The target is a tetratricopeptide repeat (TPR) protein from Pseudomonas. Its site is a stretch of helix and loop that mixes charged and hydrophobic side chains, and the binder facing it is an 85-residue minibinder.

Target sequence: MTDPFIEIHELLRGKDYETAFNRLYNKNTNSISEEFKEDYNHAWYIIGDIFFKSSNYEMAIHSFKKALESRIDDIEAYRALANSYSAIGAPEKSCEQLNTALQFSPNDPILNYNLGNAFFDIGDYKKAIKAYEKVPHDQGEIYTLAQENIKRSKDLVS

Starting binder: MFLPQKQRKRIRKARAALEALNKKYEEMVESGEATEEVKDQAIGIAAALQKAAESGNYDVEVEYDEDGGIKAITITPVDEDEEEE

Co-folded model of the target and the binder:
């Protein structure tokens, strides 16, 4: 077997998060298990996702940061990190991660929608509107959500 | 849709440079040399390389020092007239 993550993904499909975590992470060395040394970014991302799904947002944040140490251009890790900060009520830090991700993908509809949500949570409704307006109308449901949130933001500005 | 050979080559070079940058950054984190200034510089360079890799409209050259480390990365837009083959 040349892909060590095959069994991890099977465990995740079965929602056996504890076994998956114990395979990925060696508590005795406080590091990623040797089996996964060829892709620390992916290993840390999975660990972060496991913690996020368990509502352990502090450990999710730690894990996504570790993933970014292996892949500084990992847009998905920035998005997951931003979502984790939002979940613990730190929208300013969520904005920071989203702005970094937008350096890699400035027109990403999901990133701009999430940035709008972060500004909304901060209470900066004018900036929230500007971010939501960057979601193109051909984006279906996320466009509809963005337009609903623009309306809500406009009501709160006044 | 297929791309001209020169454009595909530029994309491959940009992707290779991005992989080299990530490897270098990871090494700097491990050695404790990844300050916030280094991180910010690496992010900026990585974003420029990703733009180059997505479009193929940039020439990317990596300069190495005598020890084989990355000395400089040069990203230059390609003239539209040079796209004709």
């Amino acid at each position: 077997m040349t892909d060590p993550f095959i069994e991890i993904h099977e465990l995740l499909r079965g929602k056996d998060y504890e076994t998956a975590f114990n395979r990925l992470y060696n508590k005795n060395t406080n590091s990623i298990s040797e089996e996964f040394k060829e892709d620390y970014n992916h290993a840390w991302y999975i660990i972060g996702d496991i913690f996020f799904k368990s509502s352990n947002y502090e450990m999710a944040i730690h894990s996504f940061k570790k993933a970014l140490e292996s892949r500084i251009d990992d847009i998905e890790a920035y998005r997951a990190l931003a979502n984790s900060y939002s979940a613990i009520g730190a929208p300013e830090k969520s904005c920071e991660q989203l702005n970094t991700a937008l350096q890699f993908s400035p027109n990403d509809p999901i990133l701009n929608y999430n940035l709008g949500n972060a500004f909304f949570d901060i209470g900066d409704y004018k900036k929230a509107i500007k971010a939501y307006e960057k979601v193109p109308h051909d984006q279906g449901e996320i466009y509809t959500l963005a337009q609903e949130n623009i309306k809500r933001s406009k009501d709160l500005v006044s | 849709m297929f791309l001209p050979q020169k454009q595909r080559k530029r994309i491959r070079k940009a992707r290779a440079a991005l992989e080299a940058l990530n490897k270098k950054y990871e090494e700097m984190v491990e050695s404790g040399e990844a300050t916030e200034e280094v991180k910010d510089q690496a992010i900026g360079i990585a974003a420029a390389l990703q733009k180059a890799a997505e479009s193929g409209n940039y020439d990317v050259e990596v300069e190495y020092d005598e020890d084989g480390g990355i000395k400089a990365i040069t990203i230059t837009p390609v003239d539209e007239d040079e796209e004709e083959e």

The binder's first helix lies along target residues E69, S70, R71, I72 and D73, while its second helix meets the target's I72, T100, Q103 and F104. All the structures here are computed models, and the binding outcomes are predictions drawn from them, not measurements. Each mutant is built on the best binder so far, called the current lead, and compared with it.

What happens with A to D at position 42, in the binder's second helix?

Result: The change is predicted to be harmful. Both side chains only graze target I72, so the contacts say little, though a charge may be unwelcome beside that hydrophobic residue.

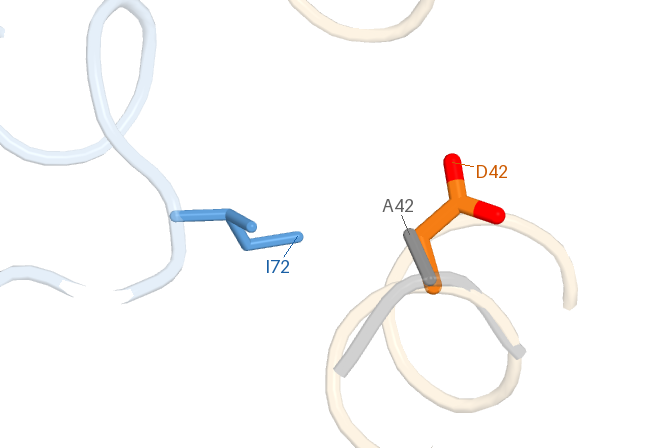
A to D at position 42 near target I72, with the old side chain in gray, the new one in orange and target residues in blue. Only one of the repeated predictions is pictured each time, with dashes for its possible hydrogen bonds; the description keeps to bonds found in a majority of the models.

How about A to G at position 42?

Result: The predicted effect is negative, and alanine stays. The faint contact with target I72 is unchanged. Glycine and aspartate both form helices less readily than alanine, which could account for both outcomes.

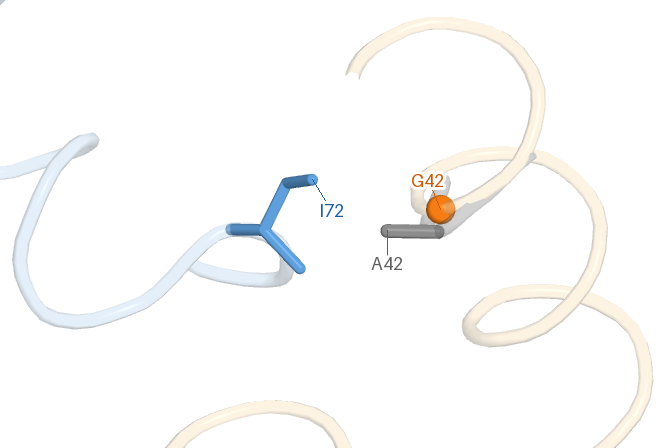
A to G at position 42, beside target I72.

What does I to M at position 43 do?

Result: This mutant is predicted to be very harmful. Binder I43 reaches from the second helix to target I72, T100 and F104, bridging the two parts of the site. With methionine, the binder cannot be placed reliably, so a need for isoleucine's branched shape is only an inference.

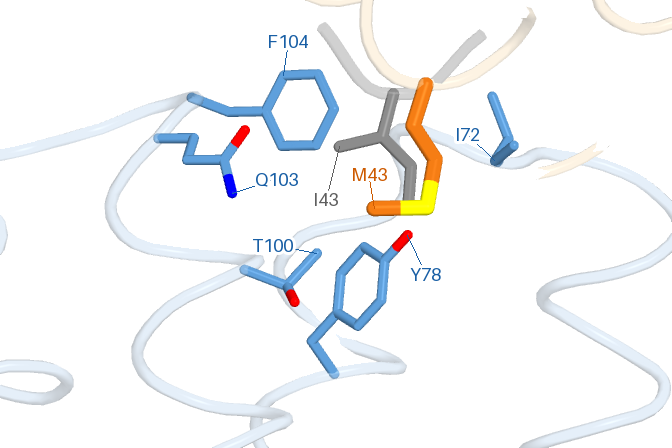
I to M at position 43, with target I72, Y78, T100, Q103 and F104.

In the first helix, how does Y to W at position 25 fare?

Result: The change is predicted to be helpful, and this mutant becomes the current lead. Tyrosine rests against target E69 and I72. Tryptophan keeps that packing and adds hydrogen bonding to the backbone of target L68 and E69. Its broad ring with an NH donor seems well suited to a spot where exposed backbone adjoins a hydrophobic side chain.

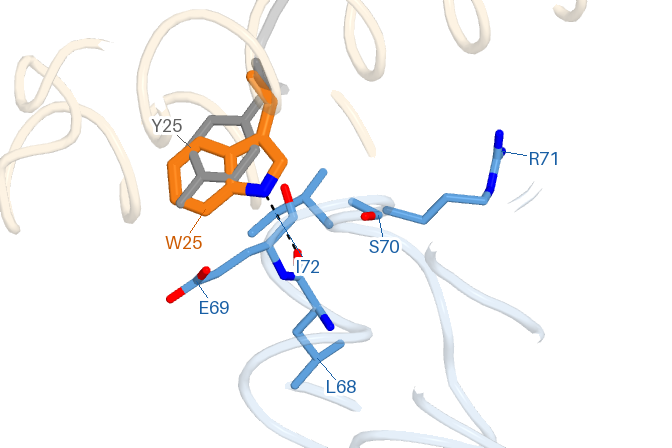
Y to W at position 25, with target L68 through I72.

What if K to E at position 6 is paired with E to R at position 26?

Result: The predicted effect is positive, and both changes join the current lead. Binder position 6 has no lasting contact with the target before or after. Further along the first helix, R26 lies against target S70 as glutamate did, but now hydrogen bonds to its backbone, despite the nearby positive charge of target R71. That bond may help, but neither change is tested alone.

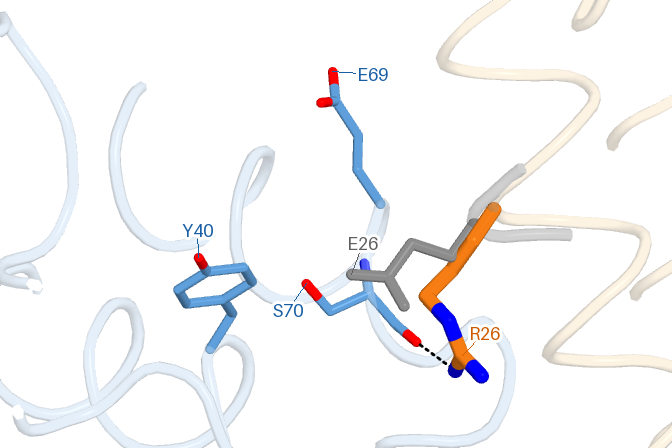
E to R at position 26, with target Y40, E69 and S70.

What comes of N to Q at position 22 together with A to D at position 48?

Result: The pair is predicted to be harmful. In the first helix, Q22 reproduces asparagine's contacts, touching target R71 and hydrogen bonding to target D73 and the I72 backbone. Binder position 48, in the second helix, makes no consistent contact either way. Binder L18 loses its packing against target D73, but the cost cannot be assigned to either change.

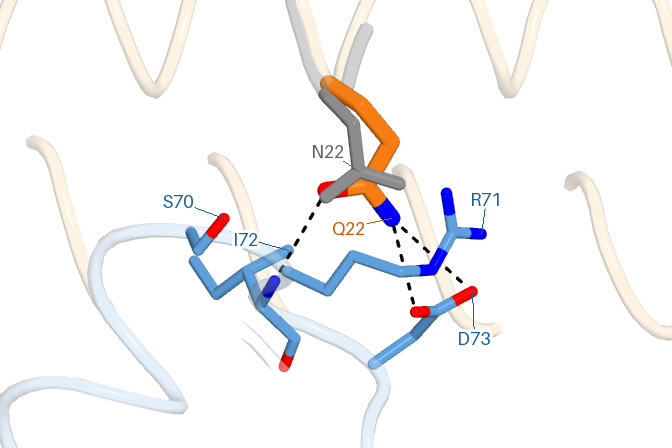
N to Q at position 22, with target S70, R71, I72 and D73.

How does the second helix take I to W at position 43 plus A to V at position 47?

Result: The predicted effect is strongly negative. Binder V47 touches target Q103 and F104, just as alanine does. Binder W43 keeps target I72 and T100 but trades F104 for Q103. Given the methionine outcome, a precise fit at position 43 looks plausible, although valine may share the blame.

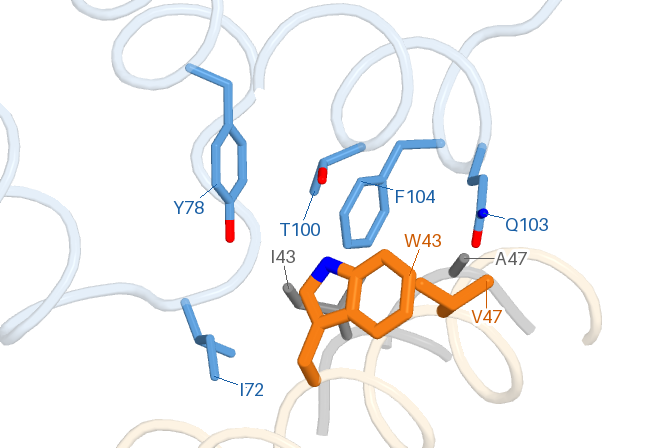
I to W at position 43 and A to V at position 47, with target I72, Y78, T100, Q103 and F104.

And A to P at position 47, by itself?

Result: Proline is predicted to be very harmful. Binder A47 sits against target Q103 and F104, while the mutant yields no dependable model of the complex. Proline lacks the backbone NH that a helix relies on, so it probably distorts this segment.

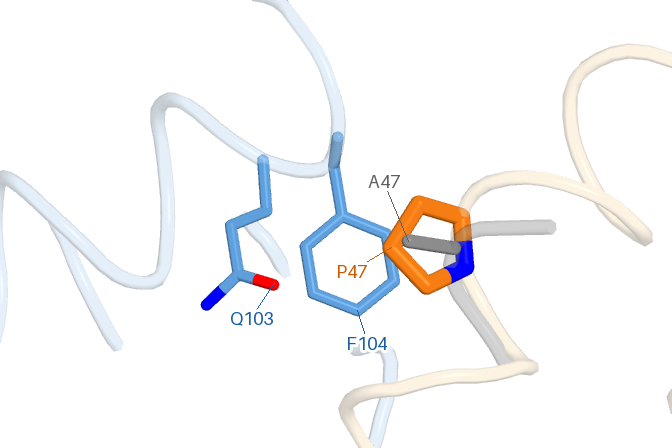
A to P at position 47, with target Q103 and F104.

What about W to M at position 25 with V to L at position 29?

Result: Together they have a strongly negative predicted effect. Binder L29 still touches target E69. Binder M25 retains target I72 but gives up the E69 packing and the backbone hydrogen bonds. Target I72 also loses contact with binder I43 and gains it with A46. Removing tryptophan is a likely cause, though leucine's part is unresolved.

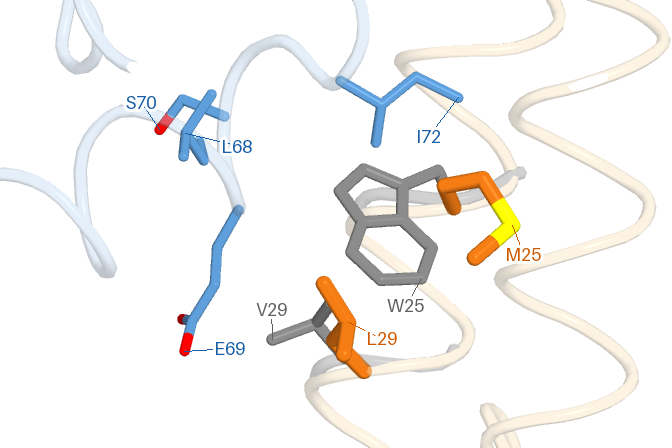
W to M at position 25 and V to L at position 29, with target L68, E69, S70 and I72.

What follows from A to L at position 46, in the second helix?

Result: This change is predicted to be very harmful. Alanine touches target F104, and leucine reaches target I72 as well. However, binder Q50 loses its packing and hydrogen bond with target F104, and binder L18 comes away from target D73. The extra bulk may push neighboring contacts apart.

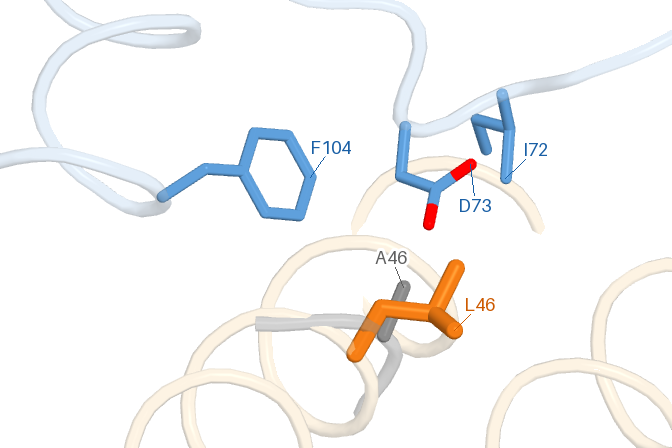
A to L at position 46, with target I72, D73 and F104.

One helical turn along, what does Q to H at position 50 bring?

Result: Histidine is predicted to be helpful and enters the current lead. Glutamine leans on target F104 and hydrogen bonds to its backbone. Histidine keeps the packing but bonds instead to target D73, which it also rests against, while binder L18 loses its packing there. A polar ring may suit this position between an acidic and an aromatic residue.

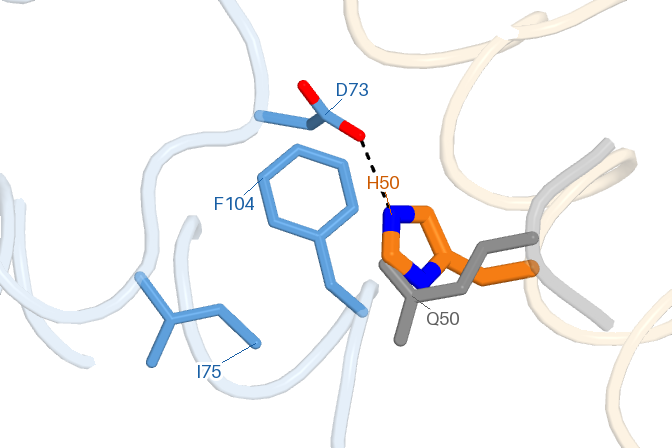
Q to H at position 50, with target D73, I75 and F104.

Back in the first helix, how does L to R at position 18 do?

Result: The change is predicted to be harmless but offers no clear gain, so leucine stays. Where leucine only brushes target D73, arginine forms a salt bridge with it. Binder K39 and A46 also pick up contacts with target I72 and D73, respectively. Repulsion from nearby target R71 may cancel these gains.

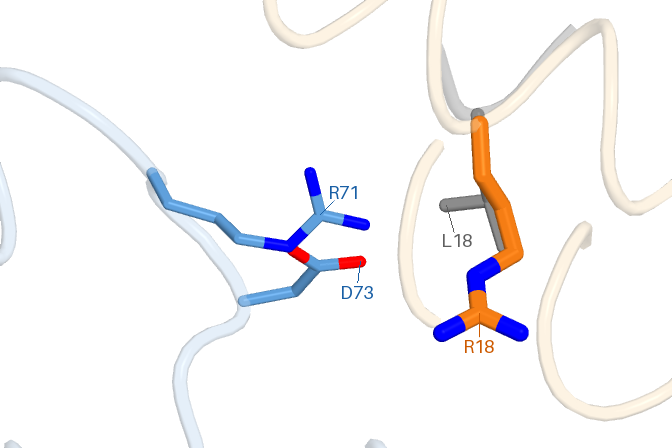
L to R at position 18, with target R71 and D73.

What happens with K to D at position 39 and A to T at position 42?

Result: The predicted effect is strongly negative. Locally little shifts: binder position 39 loses its glancing contact with target I72, and position 42 keeps its own. Elsewhere, binder W25 loses its hydrogen bonds to the target backbone, and binder E19 its salt bridge with target R71. Binder L18 regains target D73, and binder E36 presses against the similarly charged target E69. These second-helix changes may alter how the whole binder sits.

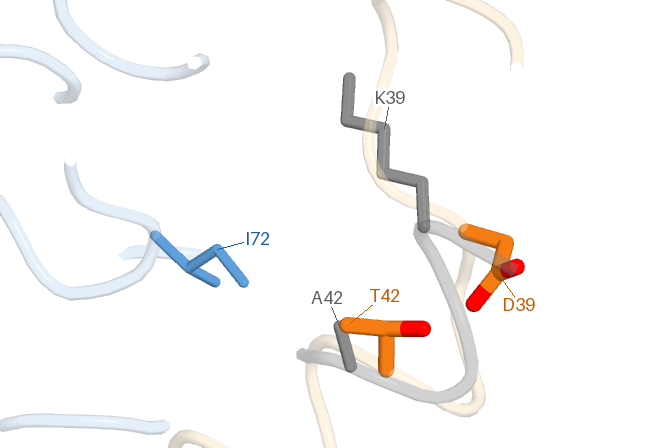
K to D at position 39 and A to T at position 42, with target I72.

How does N to D at position 22 turn out?

Result: Aspartate is predicted to be very harmful. It forms a salt bridge with target R71, but binder E19 loses its own. Asparagine's hydrogen bonds to target D73 and the I72 backbone disappear, leaving a negative charge next to D73. The shapes are nearly identical, so the charge and the missing amide donor probably explain the result.

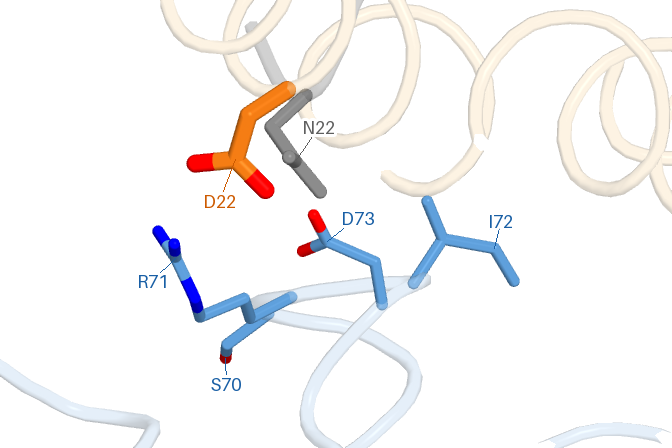
N to D at position 22, with target S70, R71, I72 and D73.

What is the effect of R to K at position 26?

Result: The predicted effect is neutral, and the current lead keeps arginine. Lysine stays against target S70 without the backbone hydrogen bond, suggesting that this bond matters little.

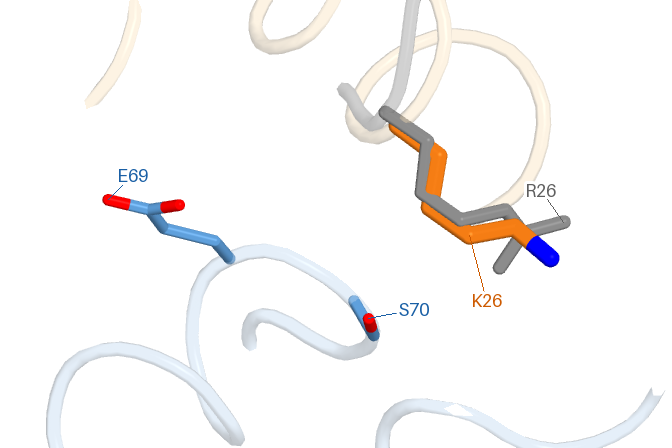
R to K at position 26, with target E69 and S70.

What does W to K at position 25 do?

Result: Lysine is predicted to be very harmful. It removes the ring that covers target E69 and I72 and bonds to the backbone of target L68 and E69. The modeled complex is too uncertain to show new contacts, but the outcome fits a preference for an aromatic side chain here.

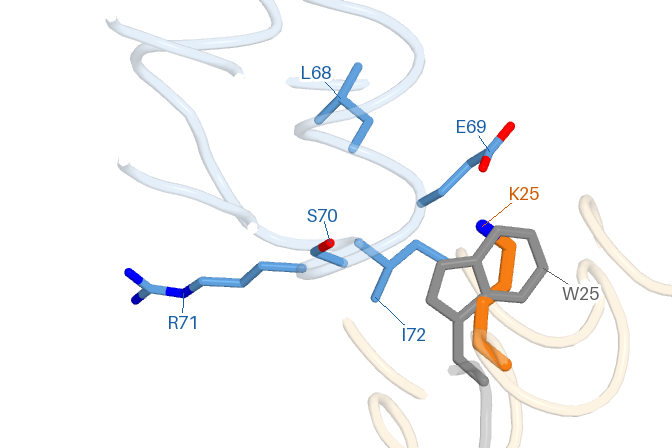
W to K at position 25, with target L68 through I72.

The best design overall carries K to E at position 6, Y to W at position 25, E to R at position 26 and Q to H at position 50. It is predicted to bind far better than the starting binder, and its interface is modeled with confidence.

Final binder: MFLPQEQRKRIRKARAALEALNKKWREMVESGEATEEVKDQAIGIAAALHKAAESGNYDVEVEYDEDGGIKAITITPVDEDEEEE

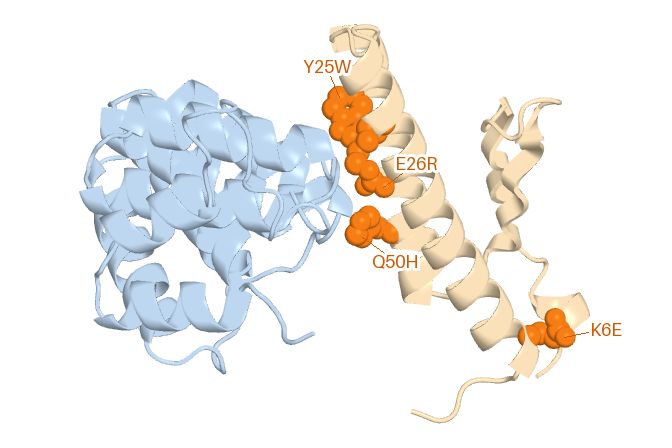
The final complex, with the target in pale blue, the binder in pale orange and side chains that differ from the start as orange spheres.

So what does this target want? On the binder's first helix, the predictions favor tryptophan at position 25, to cover target E69 and I72 and bond to the nearby backbone, and asparagine at position 22, as a neutral hydrogen bond donor to target I72 and D73. Arginine and lysine serve about equally at position 26, beside target S70. Binder E19 and V29 flank this patch, meeting target R71 and E69, respectively.

On the second helix, the predictions favor isoleucine at position 43 across target I72, T100 and F104, small alanines at positions 46 and 47 against F104, and histidine at position 50 between target D73 and F104. They argue against flexible, nonaromatic residues at position 25, a negative charge at 22, extra bulk at 46, reshaping the side chain at 43, and poor helix formers at 42 or 47.